# Side-chain edits to a minibinder against a bacterial DUF488 protein

Target, a bacterial DUF488 domain-containing protein: MKPIATIGVYGGTVETFLAALTAAGVGLLLDLRQRRGVRGPEYAWANSARLQHALAATGIEYRHVKGLAPTTELRELQYRADDLAGVGKRSRVTLAGAYAERYTREILDPFDLTTLVQDLPSDRATALFCVERDPQACHRALVAARLHSDHRLPITHLYPD

Starting binder, 63 residues: MSRRDRREARRLRREIAELRDIMIFLADLHAKLGGRGRAQARASFIAVLLVLADLHRRLKRLQ

The two are predicted to dock like this:
């Protein structure tokens, strides 16, 4: 019905990222980031202005869904868990349990997903976007799981490389 | 990595850099144009994009 994809940034180039979206029939990208910049030159293409220009050139609409973004406090909680585990954001493979619990309770549960789903296109896929390569390292996987369980939307995890 | 593989990787990197400049130009053009010109810029952008994605994957396989 309304297909859902997920996609990240790390490990990819803007070209392989856009090609993956195009091949999956994505027509709308939902940016779930609190902060829409990426430090350093390797992934600067994912900074909001550059990303939006590239998406528009492929015919993919862009929307920032700040209501599904994590708070600064949640981001910092995950960074502390990363530090204890000896990983960074680019090497993380799964979210901390405390982060997942708080994100779900404080952000996902109160968010009106029903209205979001009603507004999604039915003739093309919608991609949930954040920077982590693995969806399980990012809140996008929590959103995707809820869309699948509560709204029966099909989920496909795409990778940017 | 063999000497042949290193030469091919260098060739691919040069092609990628050149086509990326063209892709960026086409994205800028698409942002500024309307109507038929905008549609033509999009079609060209997508064509270049697909070539670039293939070149990146080929480069990755050499490494």
């Amino acid at each position: 019905m309304k297909p859902i994809a997920t996609i990240g940034v790390y490990g990819g180039t803007v070209e392989t990222f856009l090609a993956a979206l195009t091949a999956a029939g994505v027509g709308l990208l939902l940016d779930l980031r609190q902060r829409r910049g990426v430090r350093g030159p390797e992934y600067a293409w994912a900074n909001s202005a550059r990303l939006q220009h590239a998406l528009a050139a492929t015919g993919i609409e862009y929307r920032h869904v700040k209501g599904l973004a994590p708070t600064t406090e949640l981001r910092e909680l995950q960074y502390r868990a990363d530090d204890l585990a000896g990983v960074g954001k680019r090497s993380r493979v799964t979210l901390a349990g405390a982060y997942a619990e708080r994100y779900t309770r404080e952000i996902l549960d109160p968010f009106d997903l029903t209205t979001l789903v009603q507004d999604l296109p039915s003739d093309r896929a919608t991609a949930l976007f954040c920077v982590e390569r693995d969806p399980q390292a990012c809140h996008r996987a929590l959103v995707a799981a809820r869309l699948h369980s509560d709204h029966r939307l099909p989920i496909t995890h795409l990778y940017p490389d | 990595m063999s000497r042949r593989d290193r030469r091919e990787a260098r060739r691919l990197r040069r092609e990628i850099a050149e086509l990326r400049d063209i892709m960026i130009f086409l994205a800028d053009l698409h942002a500024k144009l309307g109507g038929r010109g905008r549609a033509q810029a999009r079609a060209s952008f997508i064509a270049v994009l697909l070539v670039l994605a293939d070149l990146h994957r080929r480069l990755k396989r050499l490494q």

The site centered on two helical stretches of the target, one carrying Glu15, Thr16, Leu18 and Ala19, the other running from His53 to Thr58. Two binder helices faced it, with helix 2 supplying most contacts. All structures and binding effects were predictions from computed interfaces, not measurements. Each mutant was built on and compared with the reference, the best design up to that point.

## 1. R20H/F45S

Binder Arg20, on helix 1, formed a salt bridge with target Glu15, while Phe45, on helix 2, lay against target Leu18, Ala57 and Thr58. The mutant was predicted to be a large regression from the reference. No reliable complex emerged, perhaps because a charge pair and a large nonpolar surface were removed together.

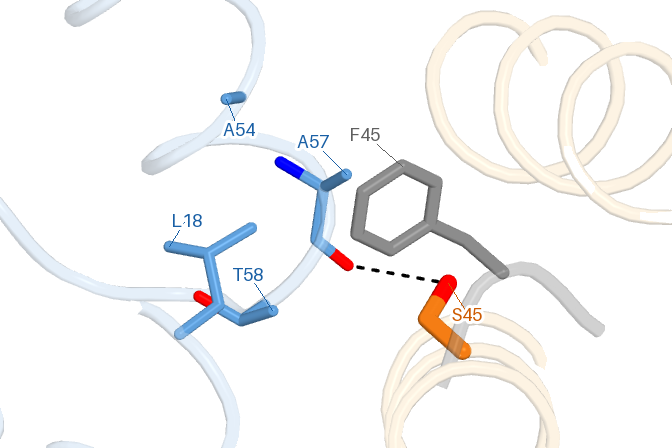
F45S with target Leu18, Ala54, Ala57 and Thr58, showing the old side chain in gray, the new in orange and target residues in blue. In every panel, a dashed line is a polar contact in that particular model; a bond that most other predictions lack is treated as absent in the text.

## 2. F45W/A53S

These edits enlarged binder Phe45, which touched target Leu18, Ala57 and Thr58, and added a hydroxyl to Ala53, which met target Thr16. Predicted binding was far worse, and the binder's placement was uncertain. Tryptophan may have been too bulky, though serine could also have contributed.

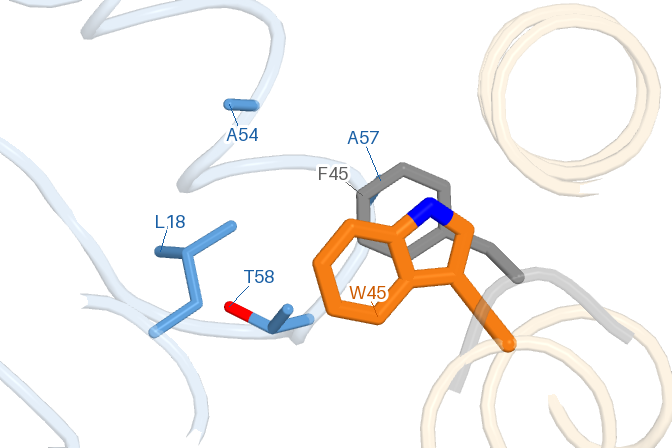
F45W with target Leu18, Ala54, Ala57 and Thr58.

## 3. I46E/L52D

On binder helix 2, Ile46 only grazed target Thr58, and Leu52 rested on target Glu15. The computed effect was strongly unfavorable, leaving no dependable structure. An aspartate beside the negatively charged Glu15 would plausibly be repelled.

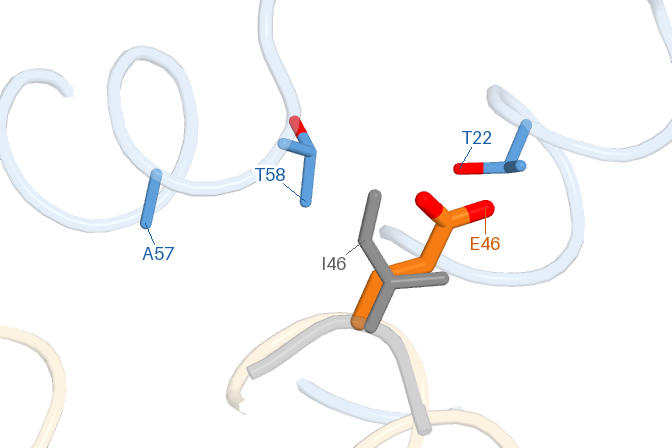
I46E overlaid on the reference pose, with target Thr22, Ala57 and Thr58.

## 4. I46T/L49K

Binder Ile46 brushed target Thr58, while Leu49 sat against target Glu15 and Leu18. This mutant was expected to associate far less readily than the reference, and its position was unresolved. Although lysine can pair with glutamate, burying its charge near Leu18 may have cost more than pairing could repay.

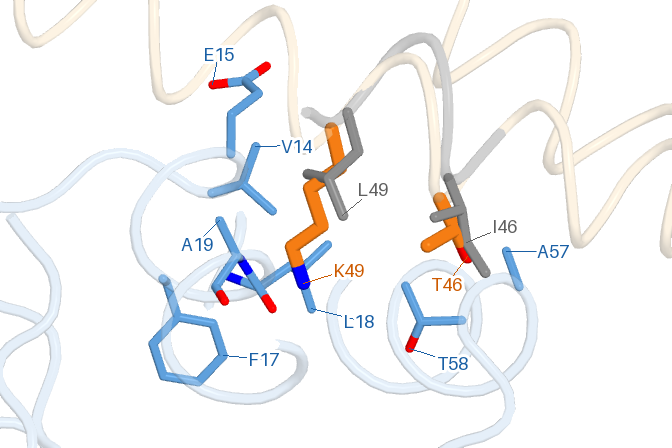
I46T/L49K overlaid on the reference pose, with target residues including Glu15, Leu18 and Thr58.

## 5. H30M

His30, on binder helix 1, touched target Ala57. With methionine there, the design was predicted to bind better, and it became the reference. Met30 kept the contact, while binder Arg42 gained hydrogen bonds to the backbone of target Ala56 and Ala57 and packed against Thr58. A flexible, nonpolar side chain may have settled more easily on the alanine methyl group.

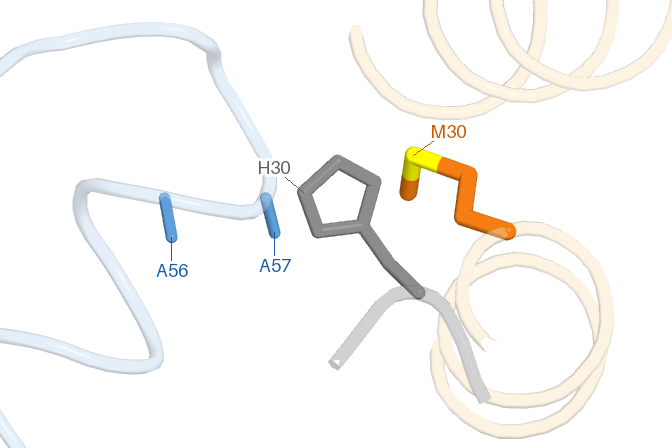
H30M with target Ala56 and Ala57.

## 6. L49V

In the new reference, binder Leu49 contacted target Glu15, Leu18 and Ala19. Shortening it gave a large predicted improvement, and the edit was carried forward. Val49 retained Glu15 and Leu18, binder Ile46 now packed against target Thr58, and binder Arg57 replaced His56 against target Thr16. The smaller side chain probably let helix 2 seat better while keeping this spot nonpolar.

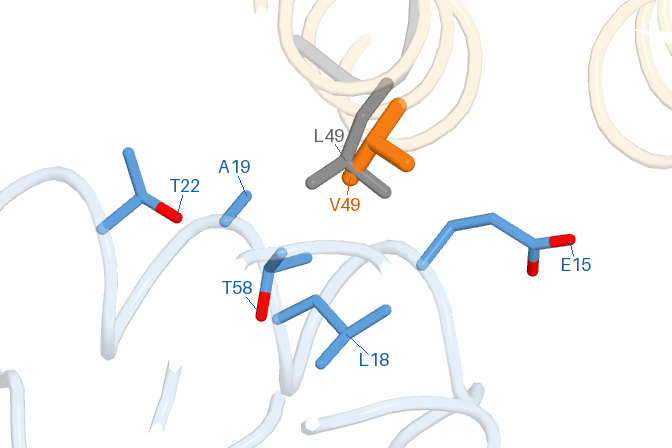
L49V with target Glu15, Leu18, Ala19, Thr22 and Thr58.

## 7. R42Q

Binder Arg42 hydrogen-bonded to the backbone of target Ala56 and Ala57 and leaned on Thr58 and Gly59. The edit left modelled binding about the same and was not kept. Gln42 held only the bond to Ala57, suggesting that arginine's other contacts added little net benefit.

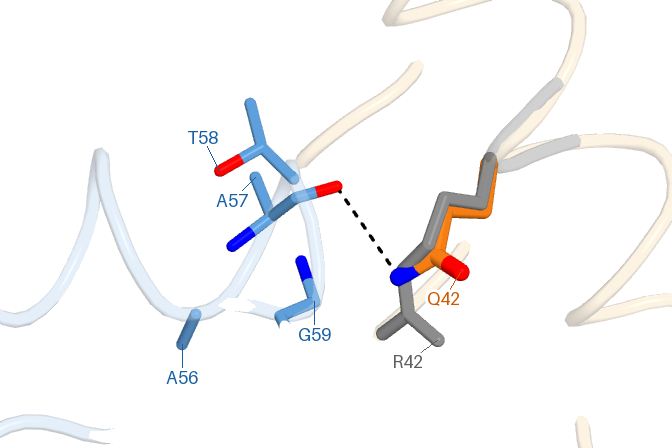
R42Q with target Ala56, Ala57, Thr58 and Gly59.

## 8. R20E/F45I

Binder Arg20 paired with target Glu15, and Phe45 covered target Ala57 and Thr58. The predicted effect was highly unfavorable, with no trustworthy pose. Charge reversal likely turned attraction into repulsion, and isoleucine may have replaced the flat ring poorly.

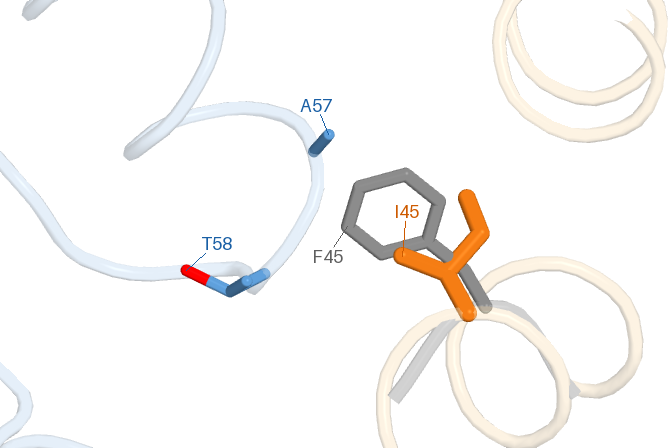
F45I overlaid on the reference pose, with target Ala57 and Thr58.

## 9. L52Y/A53Y

Binder Leu52 and Ala53 lay against target Glu15 and Thr16, respectively. The double tyrosine mutant was computed to associate much less readily than the reference. It could not be placed reliably, possibly because the rings crowded a closely fitting stretch of helix.

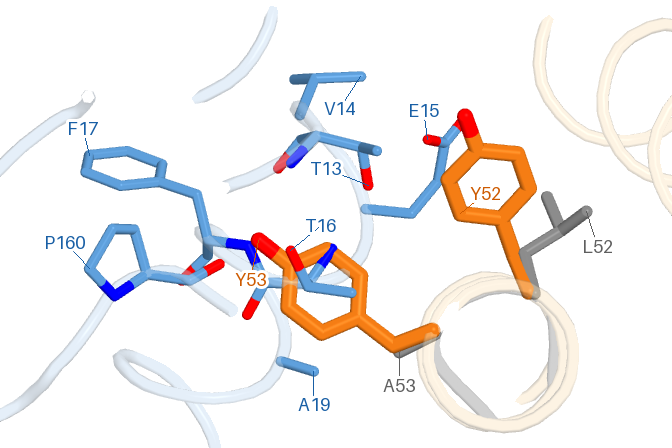
L52Y/A53Y overlaid on the reference pose, with target residues including Thr13, Glu15, Thr16 and Ala19.

## 10. I46N/L52H

Binder Ile46 packed against target Thr58, and Leu52 against target Glu15. The mutant was predicted to bind far worse, without a clear bound arrangement. Both edits put polar groups where hydrocarbon had met the target, which may have made shedding water more costly.

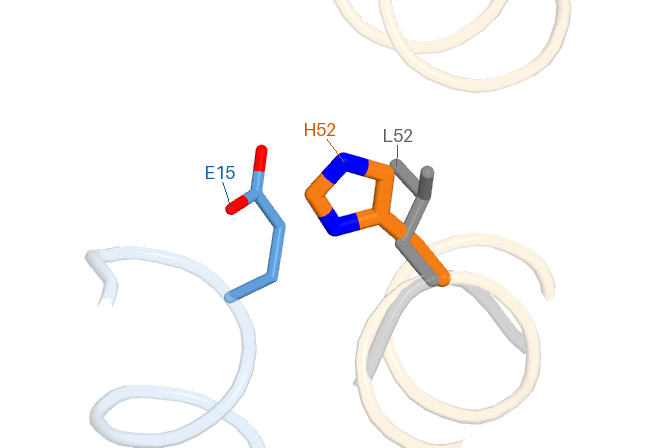
L52H overlaid on the reference pose, with target Glu15.

## 11. M30D/L52R

Binder Met30 touched target Ala57, and Leu52 touched target Glu15. Charging both positions produced a steep predicted regression and no credible complex. Aspartate probably suited the alanine surface poorly, and any attraction between arginine and Glu15 was apparently insufficient.

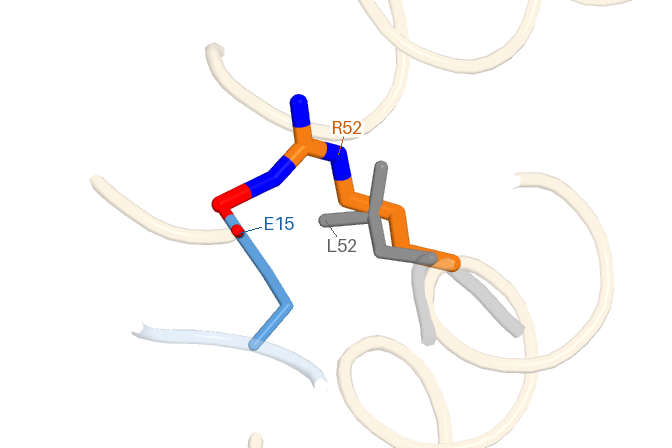
L52R with target Glu15.

## 12. V49F/R57M

Binder Val49 sat against target Glu15 and Leu18, while Arg57 reached target Thr16. These edits made computed binding far worse and left the pose undetermined. Crowding by phenylalanine would fit the earlier preference for valine over leucine, although R57M was not tested separately.

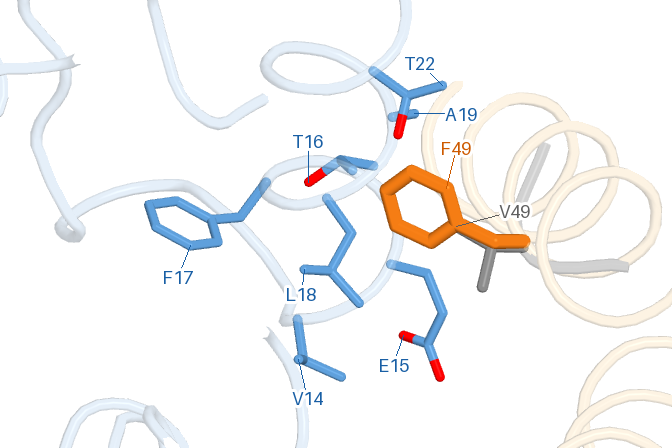
V49F overlaid on the reference pose, with target residues including Glu15, Leu18 and Ala19.

## 13. M30H/L52I

Binder Met30, against target Ala57, reverted to histidine, and Leu52, against target Glu15, became its isomer. The mutant was predicted to associate more readily and became the reference.

Both positions kept their partners. Binder Arg20 added packing against Glu15, and target His53 gained a contact with binder Ala27 and a hydrogen bond with Asp28. Binder Arg42 lost its backbone hydrogen bonds and its contact with target Gly59. Since methionine had earlier beaten histidine, isoleucine may have driven the gain by adjusting the fit, but it was never isolated.

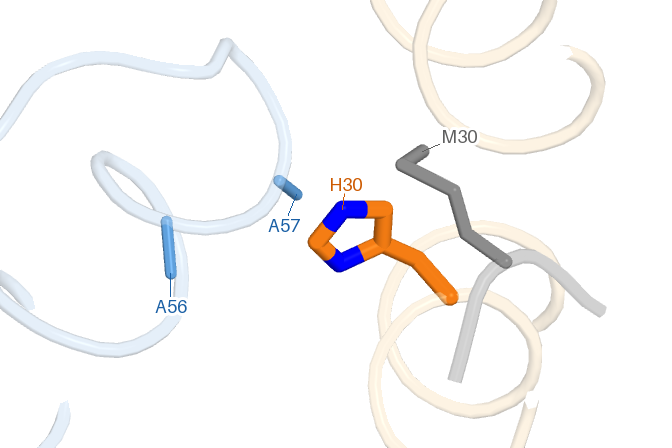
M30H with target Ala56 and Ala57.

## 14. R42Q/H56T

Binder Arg42 now touched only target Thr58, while His56 contacted target Thr13, Glu15 and Thr16 and hydrogen-bonded to Glu15. The predicted effect was favorable, and both edits were kept. Gln42 stayed on Thr58, and Thr56 touched only Thr16, so the contacts did not explain the gain. R42Q had been roughly neutral before, but in a different reference, leaving the credit unassigned.

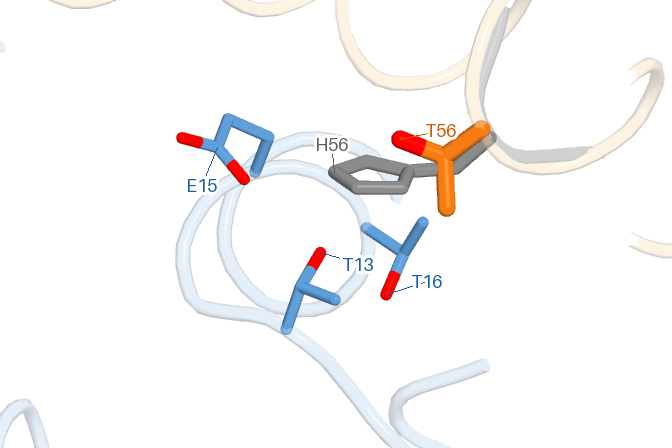
H56T with target Thr13, Glu15 and Thr16.

## 15. M23K

Met23, on binder helix 1, rested against target Glu15. The mutant was expected to bind about as well as the reference, which stayed unchanged. Lys23 formed a salt bridge with Glu15, but binder Asp28 lost its hydrogen bond to target His53. The gain and loss may have cancelled.

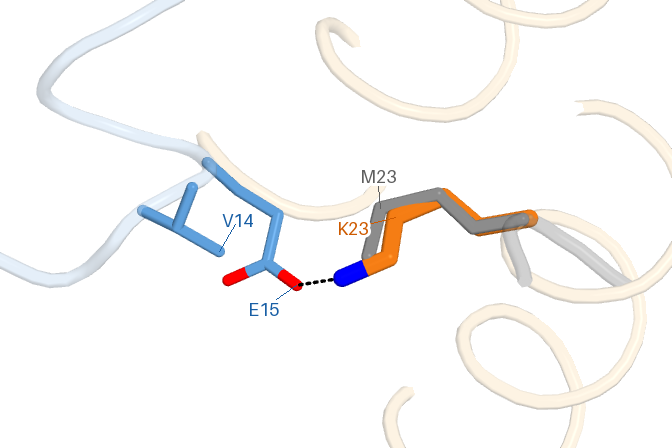
M23K with target Val14 and Glu15.

## 16. D21G

Asp21, on binder helix 1, had no consistent contact with the target. The prediction showed essentially no change from the reference, and the edit was not kept. Gly21 also lacked a steady partner, suggesting that the position mattered little to the interface.

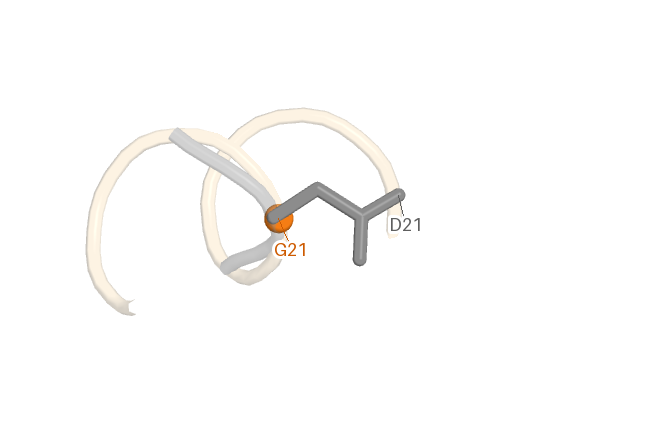
D21G, with no target residue near enough to draw.

## 17. Q42D

Binder Gln42 lay against target Thr58. The edit made predicted binding far worse, and no convincing pose remained. Backbone carbonyls at the end of the target helix may have repelled aspartate, which is shorter than arginine or glutamine and cannot donate hydrogen bonds as they can.

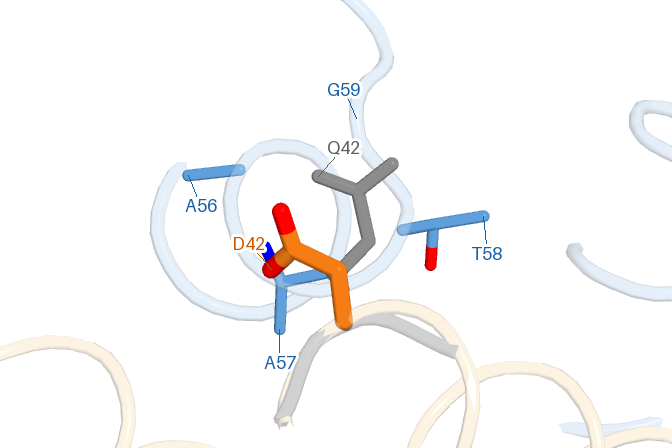
Q42D overlaid on the reference pose, with target Ala56, Ala57, Thr58 and Gly59.

## The resulting design

The best design was mutant 14, carrying R42Q/L49V/L52I/H56T and predicted to bind far better than the start.

Final sequence: MSRRDRREARRLRREIAELRDIMIFLADLHAKLGGRGRAQAQASFIAVVLVIADLTRRLKRLQ

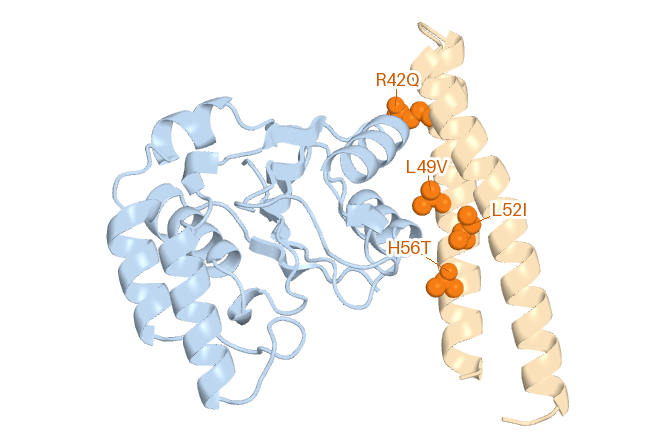
The final complex, with the target in pale blue, the binder in pale orange and side chains that differ from the start as orange spheres.

## What this target wants

The predictions favored a closely fitted, nonpolar face on binder helix 2. Phe45 spanned target Leu18, Ala57 and Thr58, with Ile46 on Thr58 and Leu50 on Ala19. Val49, Ile52 and Ala53 gathered around target Glu15, and the small valine gave the largest single-edit gain.

Around that core, the favored binder had a positive Arg20 paired with target Glu15, Ala27 and Asp28 meeting target His53, and histidine or methionine at position 30 against target Ala57. Glutamine or arginine suited binder position 42, and a compact threonine served at 56.

The predictions argued against aspartate at binder position 42. They also disfavored replacing Arg20 or Phe45, polar residues at 46, charged or aromatic residues at 49 and 52, and enlarging Ala53, although these warnings rested on paired edits whose individual effects were not separated.